Side-chain substitutions in a minibinder against a YceI-like protein

The target is the lipid/polyisoprenoid-binding YceI-like domain-containing protein of Aureicoccus marinus.

Target sequence: MNLRHLLSLIALFFTINTVFSQDSLNRMRFTNVDVRFTFPSKNVKGTFTQFSFPDTVHLDSLQPQEWKASIQVGSIETGNAIRDWHLMSKKYFNRKEFTTMEFHTESLIKTSNGYQIKGNIRIKGVQKPLELRIEKNPSKDYYTAIGELFSSDFGIWIKKKKEENKVTFRIRFGLKESL

Starting binder sequence: DDEKREERLEMLDFLLKMFEEFFELFEKYMEKRGSGDDDPAREKIKEKLLEFFSEAEDIYKDFKEEDDDDDDDEDFEPKFQEYYLKFYALILAM

In silico complex, binder last:
């Protein structure tokens, strides 16, 4: 390898490192996260109040592995303590064995109004594909991730018919430059 | 077996605690009966009591559907039914 080839490899190395350094300059953090769901067939609405989202994500260089979430099953709040306890029991979430629900992104595509996410969610030890649509509010400084699933696909049968075990959910959040 | 029996005992303990909270709320509801049927605070208490009963009923229905006589403590089902009927009796008194 002659001197010109070595210098070319060194320049490529510096170019790669410069790109990685610039990724840190566009880091965004999640703020004001609010996790809500609805179980329409019983007209039940609720929240999860304990969760973990990534410290930062990069919007200028989308990296799907950054877009993940973990939600504490025991933080469920539906406005009825008996229902919350019942949902955490072995028949339903089985919180003692499955303390968290996890989501991991496989693909993340920027859209005109936000993002499209395809990934997997694990609930009660069962992993299933899940698609999310993230939309930016046009007049307020927040995003909403919207999705739906059937709790019965995870062995959580609240109603006998699959279609009656539909859960819709919304996650509202802000993104601000990381300090 | 032992895991199922322990879960049932935890359920009974939780229902007892919830029944105590339900009874306190019921007493507050009955204290307000002189305020009239249109009192918004009394109506909210009634709505909460009915919602608690609805969920206790769901737990009872789940228990009845999971009935497995092979490993039953004969005391478990009567104790569980006793708490459910106590909730029901209070609702009827409203």
């Amino acid at each position: 390898m002659n001197l010109r080839h070595l210098l070319s490899l060194i320049a490529l190395f510096f170019t790669i490192n410069t790109v990685f350094s610039q990724d840190s300059l566009n880091r965004m953090r999640f703020t004001n996260v609010d996790v809500r769901f609805t179980f329409p067939s019983k007209n039940v609405k609720g929240t999860f109040t304990q969760f973990s989202f990534p410290d930062t994500v990069h919007l200028d260089s989308l990296q799907p592995q950054e877009w993940k979430a973990s939600i504490q099953v025991g933080s469920i709040e539906t406005g009825n303590a008996i229902r919350d306890w019942h949902l955490m029991s072995k028949k339903y979430f089985n919180r003692k064995e499955f303390t968290t629900m996890e989501f991991h992104t496989e693909s993340l595509i920027k859209t005109s109004n936000g993002y499209q996410i395809k990934g997997n969610i694990r609930i009660k030890g069962v992993q299933k594909p899940l698609e999310l649509r993230i939309e930016k509010n046009p007049s307020k400084d927040y995003y909403t991730a919207i999705g739906e699933l059937f709790s019965s696909d995870f062995g959580i049968w609240i109603k006998k018919k699959k279609e009656e075990n539909k859960v819709t959910f919304r996650i509202r959040f802000g993104l601000k430059e990381s300090l | 077996d032992d895991e199922k029996r322990e879960e049932r005992l935890e359920m009974l303990d939780f229902l007892l605690k919830m029944f105590e909270e339900f009874f306190e709320l019921f007493e507050k509801y009955m204290e307000k009966r002189g305020s009239g049927d249109d009192d918004p605070a009394r109506e909210k208490i009634k709505e909460k009591l009915l919602e608690f009963f609805s969920e206790a009923e769901d737990i009872y229905k789940d228990f009845k559907e999971e009935d497995d006589d092979d490993d039953d403590d004969e005391d478990f089902e009567p104790k569980f039914q006793e708490y459910y009927l106590k909730f029901y009796a209070l609702i009827l008194a409203m």

All structures are model-generated, and all effects on binding are predicted by evaluating those interfaces rather than measured.

With the starting design as the baseline, F14Y with E51K lowers predicted affinity. In the baseline, binder Phe14 on helix 1 lies against target Ala81, Ile82 and Trp85, while Glu51 on helix 2 forms a backbone hydrogen bond to target Asn80 and a salt bridge with Arg83. The variant has no reliable pose. Either a hydroxyl in the nonpolar patch or a positive charge beside Arg83 could be responsible.

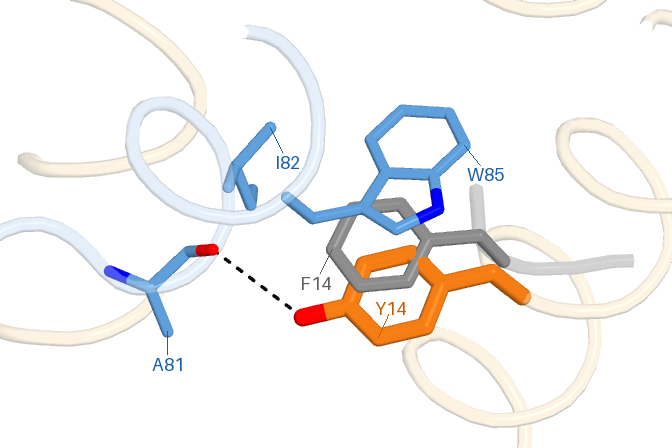
F14Y is shown by target Ala81, Ile82 and Trp85, with the old side chain gray, the new one orange and target residues blue. In every panel, a dashed line is a polar contact in that particular model; the text counts only contacts that most of the models share.

In a word, the prediction for E55F is worse. Binder Glu55, on helix 2, rests against target Asn80, Ile82 and Arg83 and pairs with the arginine's charge. The variant cannot be placed with confidence, perhaps because a bulky ring fits poorly in this partly polar site.

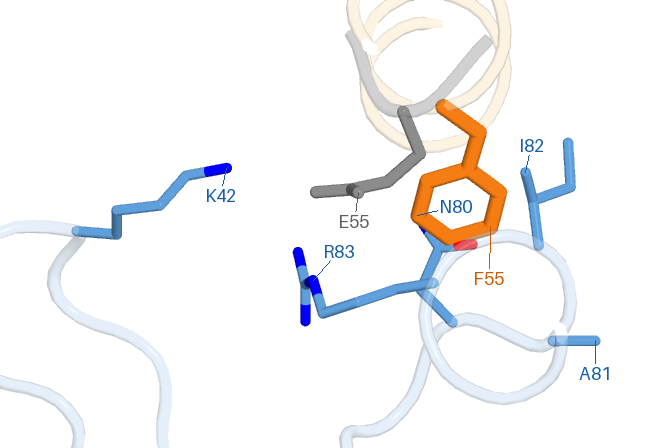
E55F is overlaid on the earlier pose near target Asn80, Ile82 and Arg83.

The design carrying D62G and E66D is a weaker predicted binder than the baseline, and its position on the target is uncertain. Binder Asp62, on helix 2, hydrogen-bonds to target His86 and Tyr92 and forms a salt bridge with Lys91, which the binder's loop residue Glu66 only grazes. Glycine removes that carboxylate and may loosen the helix, making it the likelier cause.

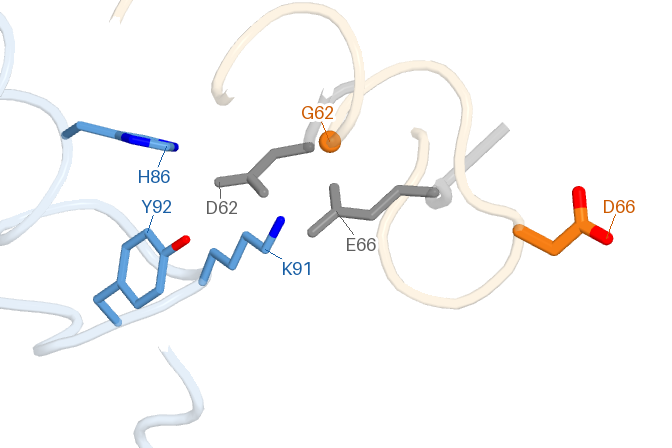
D62G and E66D are shown with target His86, Lys91 and Tyr92.

Predicted affinity for the I59Q design goes down. Binder Ile59, on helix 2, sits against the rings of target Trp85 and His86. No dependable pose emerges with glutamine, suggesting that a polar amide is a poor replacement for hydrocarbon here.

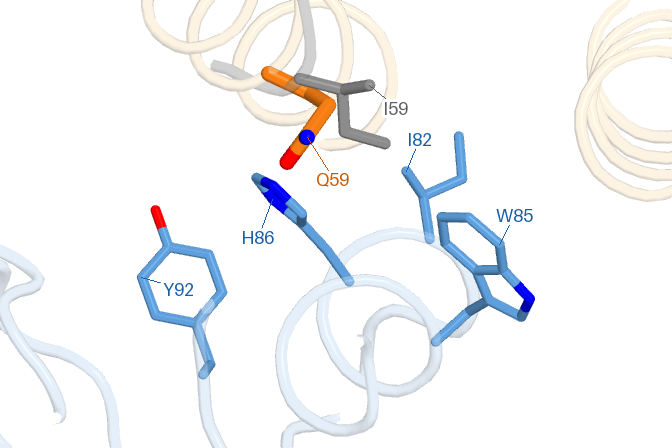
I59Q is overlaid on the earlier pose near target Trp85 and His86.

The expected consequence of M18I with D62Y is weakened binding. Binder Met18, on helix 1, covers target Ala81 and Ile82, and a shorter, branched isoleucine may fit them less well. Tyrosine at 62 gives up the charge that pairs with target Lys91. The complex is too uncertain to separate these effects.

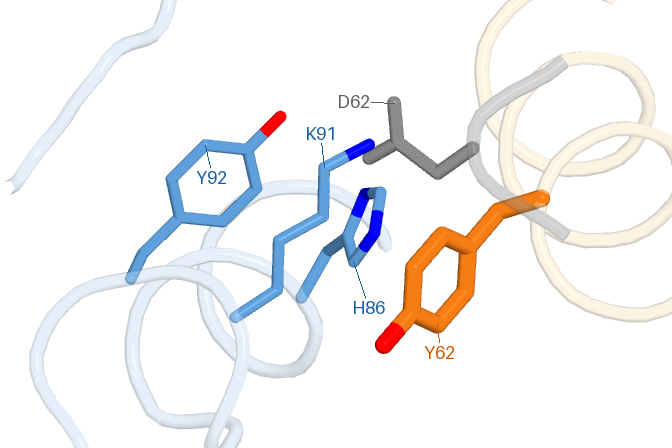
D62Y is shown with target His86, Lys91 and Tyr92.

E7W with E51N keeps predicted affinity about at baseline. On helix 1, binder Glu7 touches target Lys90 and hydrogen-bonds to its backbone, whereas Trp7 leans on Ser89. Binder Asn51 retains the backbone hydrogen bond to target Asn80 without the Arg83 salt bridge, and Asp62 no longer packs against target His86. The lost contacts appear dispensable or compensated, and the starting design remains the baseline.

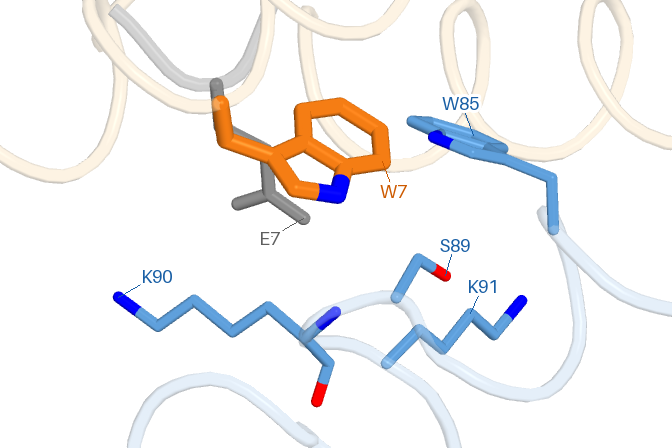
E7W is shown near target Trp85, Ser89 and Lys90.

The computed verdict on E10K with E55A is worse, and the design finds no convincing pose. Binder Glu10, on helix 1, forms a salt bridge with target Lys96, which a lysine would be expected to repel. Alanine at 55 offers no polar group to target Asn80 or Arg83. Either change could account for the decline.

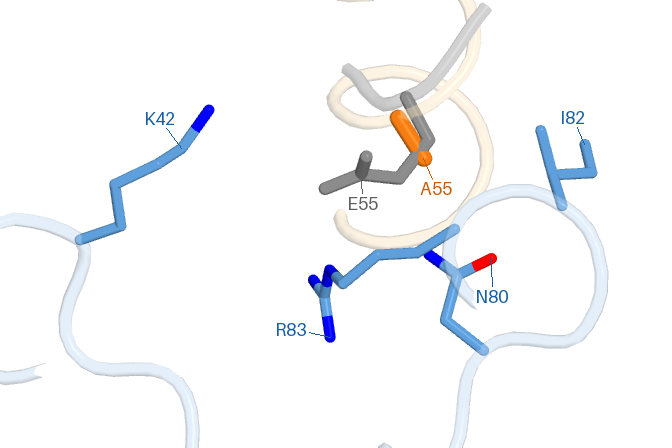
E55A is shown with target Asn80, Ile82 and Arg83.

The design carrying M11L and E82N is a stronger predicted binder than the baseline. Binder Leu11, on helix 1, lies against target Trp85 as methionine does, while binder position 82, on helix 3, makes no lasting contact with either side chain. Binder Phe87 now reaches target Ile82, although Asp62 loses its packing on His86. The less flexible leucine may suit the indole ring, but an indirect effect of E82N is also possible. Both substitutions are carried forward.

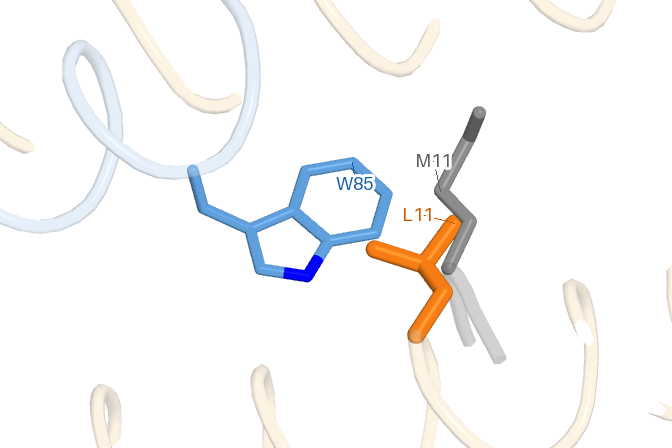
M11L is shown against target Trp85.

Predicted affinity for F52M with D58N stays about the same. On helix 2, binder Phe52 meets target Asn80 and Ile82 in the new baseline, and methionine keeps only Ile82. Binder Asn58 exchanges the aspartate's salt bridge to target Lys42 for glancing contact with Lys42 and His86, and Glu51 stops packing against Asn80. Neither the ring nor this salt bridge seems essential, and the baseline stands.

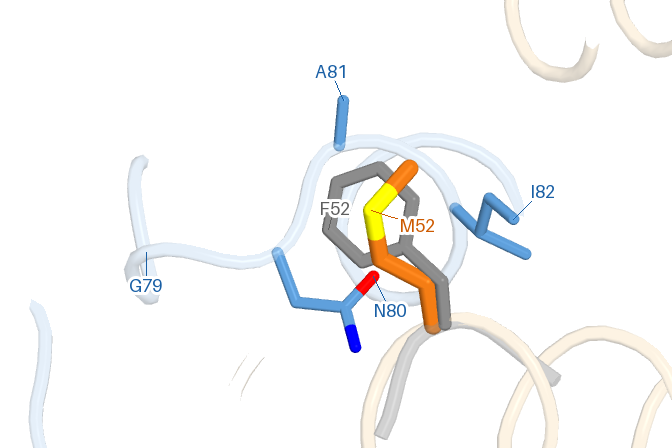
F52M is shown near target Asn80 and Ile82.

The predicted consequence of K48Q with F52R is roughly preserved binding. Glutamine at 48, on helix 2, loses the lysine's hydrogen bond to the backbone of target Gly79. Binder Arg52 still contacts target Ile82, presumably through its aliphatic stem. Binder Glu55 gains a hydrogen bond to target His86 and gives up packing on Asn80. Neither substitution is retained.

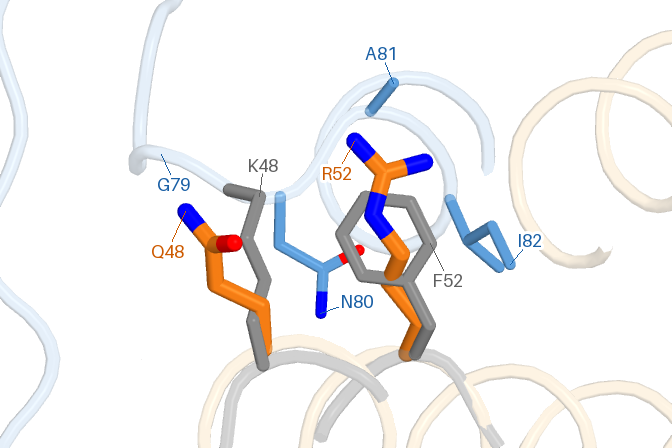
F52R and K48Q are shown with target Gly79, Asn80 and Ile82.

Relative to the baseline, E6K with E55D sharply lowers predicted affinity and leaves no reliable pose. Binder Glu6, on helix 1, only brushes target Lys96, but lysine would bring a like charge near it. Aspartate at 55 holds its carboxylate closer to the helix, where it may sit badly against target Ile82 and Arg83. The two effects cannot be disentangled.

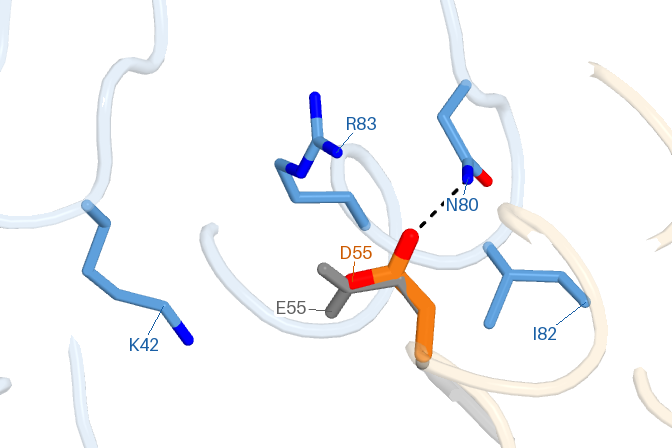
E55D is shown with target Asn80, Ile82 and Arg83.

In brief, the prediction for I59L is far better. Binder Leu59 keeps the contacts with target Trp85 and His86 and adds Ile82. Binder Asp62 regains its packing on His86, while Glu51 loses its packing on Asn80. Leucine branches farther from the backbone than isoleucine and favors helices, so it plausibly fits this surface more comfortably. This design becomes the baseline.

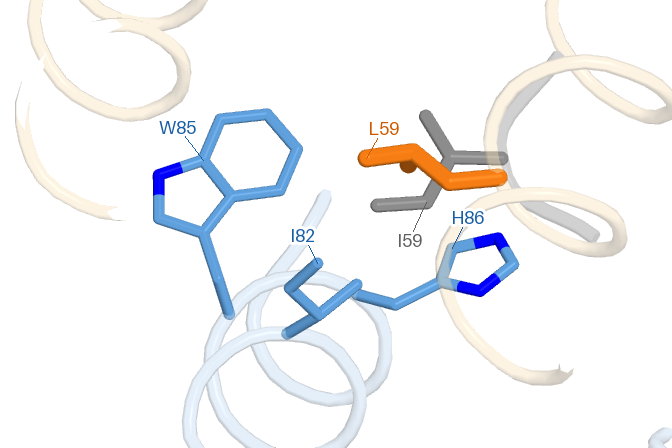
I59L is shown with target Ile82, Trp85 and His86.

The design carrying A56E and D58L is a much weaker predicted binder than the baseline and cannot be confidently positioned. Binder Ala56, on helix 2, lies at the edge of target Ile82, where glutamate would add bulk and charge. Leucine at 58 removes the salt bridge to target Lys42. Since the earlier D58N design tolerates that loss, crowding at 56 or a nonpolar group at 58 is the more plausible explanation.

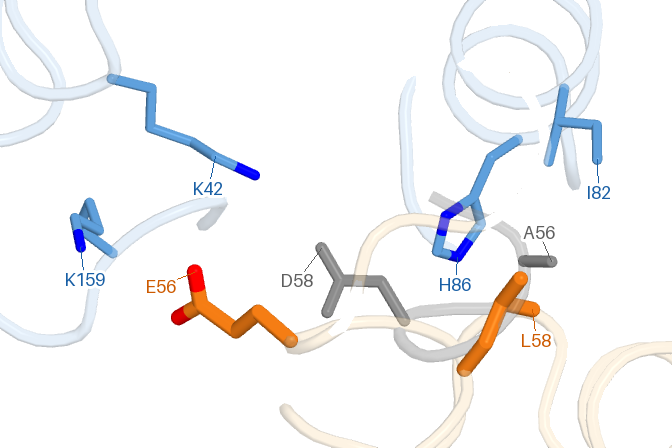
D58L and A56E are overlaid on the earlier pose near target Lys42, Ile82 and His86.

Predicted affinity for E7Y with L59N goes down steeply, and the pose is uncertain. In this baseline, binder Glu7 only skims target Lys96, whereas Leu59 spans Ile82, Trp85 and His86. The earlier results with Trp7 and Gln59 suggest that the polar asparagine does most of the harm.

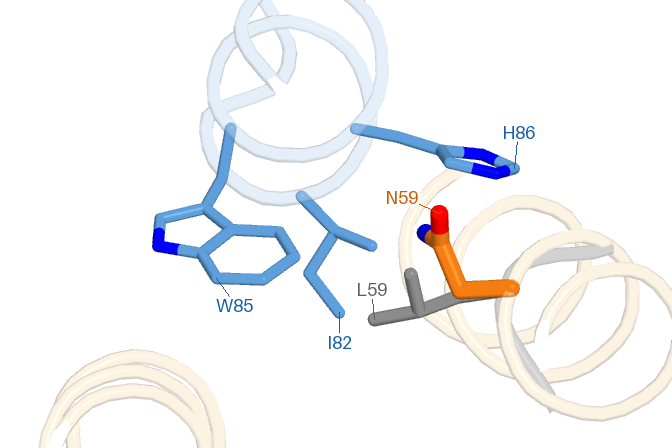
L59N is overlaid on the earlier pose near target Ile82, Trp85 and His86.

The expected consequence of E51D with E55S is strengthened binding. Binder Asp51 keeps the backbone hydrogen bond to target Asn80 and the salt bridge with Arg83, and adds a further hydrogen bond to Asn80. Binder Ser55 gives up the glutamate's salt bridge but hydrogen-bonds to Asn80 while still touching Ile82 and Arg83. These new bonds may explain the gain, although neither substitution is tested alone. Both are kept.

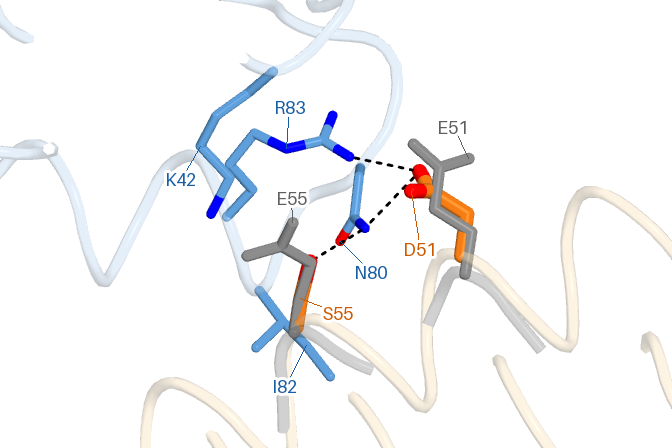
E55S and E51D are shown with target Asn80, Ile82 and Arg83.

This last design is the best overall. It carries M11L, E51D, E55S, I59L and E82N, has a confidently modelled interface, and is predicted to bind far better than the starting design.

Final binder sequence: DDEKREERLELLDFLLKMFEEFFELFEKYMEKRGSGDDDPAREKIKEKLLDFFSSAEDLYKDFKEEDDDDDDDEDFEPKFQNYYLKFYALILAM

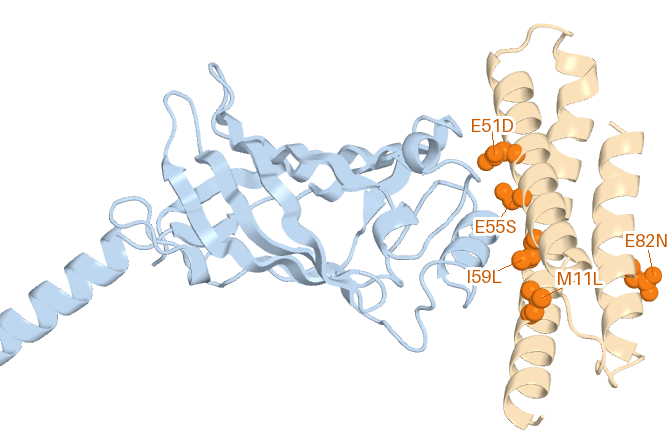
The final complex is shown with the target pale blue, the binder pale orange and the substituted side chains as orange spheres.

For this target, the predictions favor nonpolar coverage of the helical residues Ala81, Ile82, Trp85 and His86, supplied by binder Leu11, Phe14, Met18, Phe52, Leu59 and Phe87. Leucine at 59 is the best-supported choice, although in the final model it packs only on His86. Around this core, they favor short polar side chains, Asp51 and Ser55, facing target Asn80 and Arg83. They also favor keeping binder Asp62 for target His86, Lys91 and Tyr92, and Glu10 for Lys96, though both are altered only in paired substitutions. Binder positions 7, 48 and 52 appear more permissive, and 58 accepts asparagine. The clearest things to avoid are a polar amide at 59 and a bulky ring at 55. More tentatively, the predictions disfavor alanine or aspartate at 55, glutamate at 56 combined with leucine at 58, and lysines facing the target's own positive charges.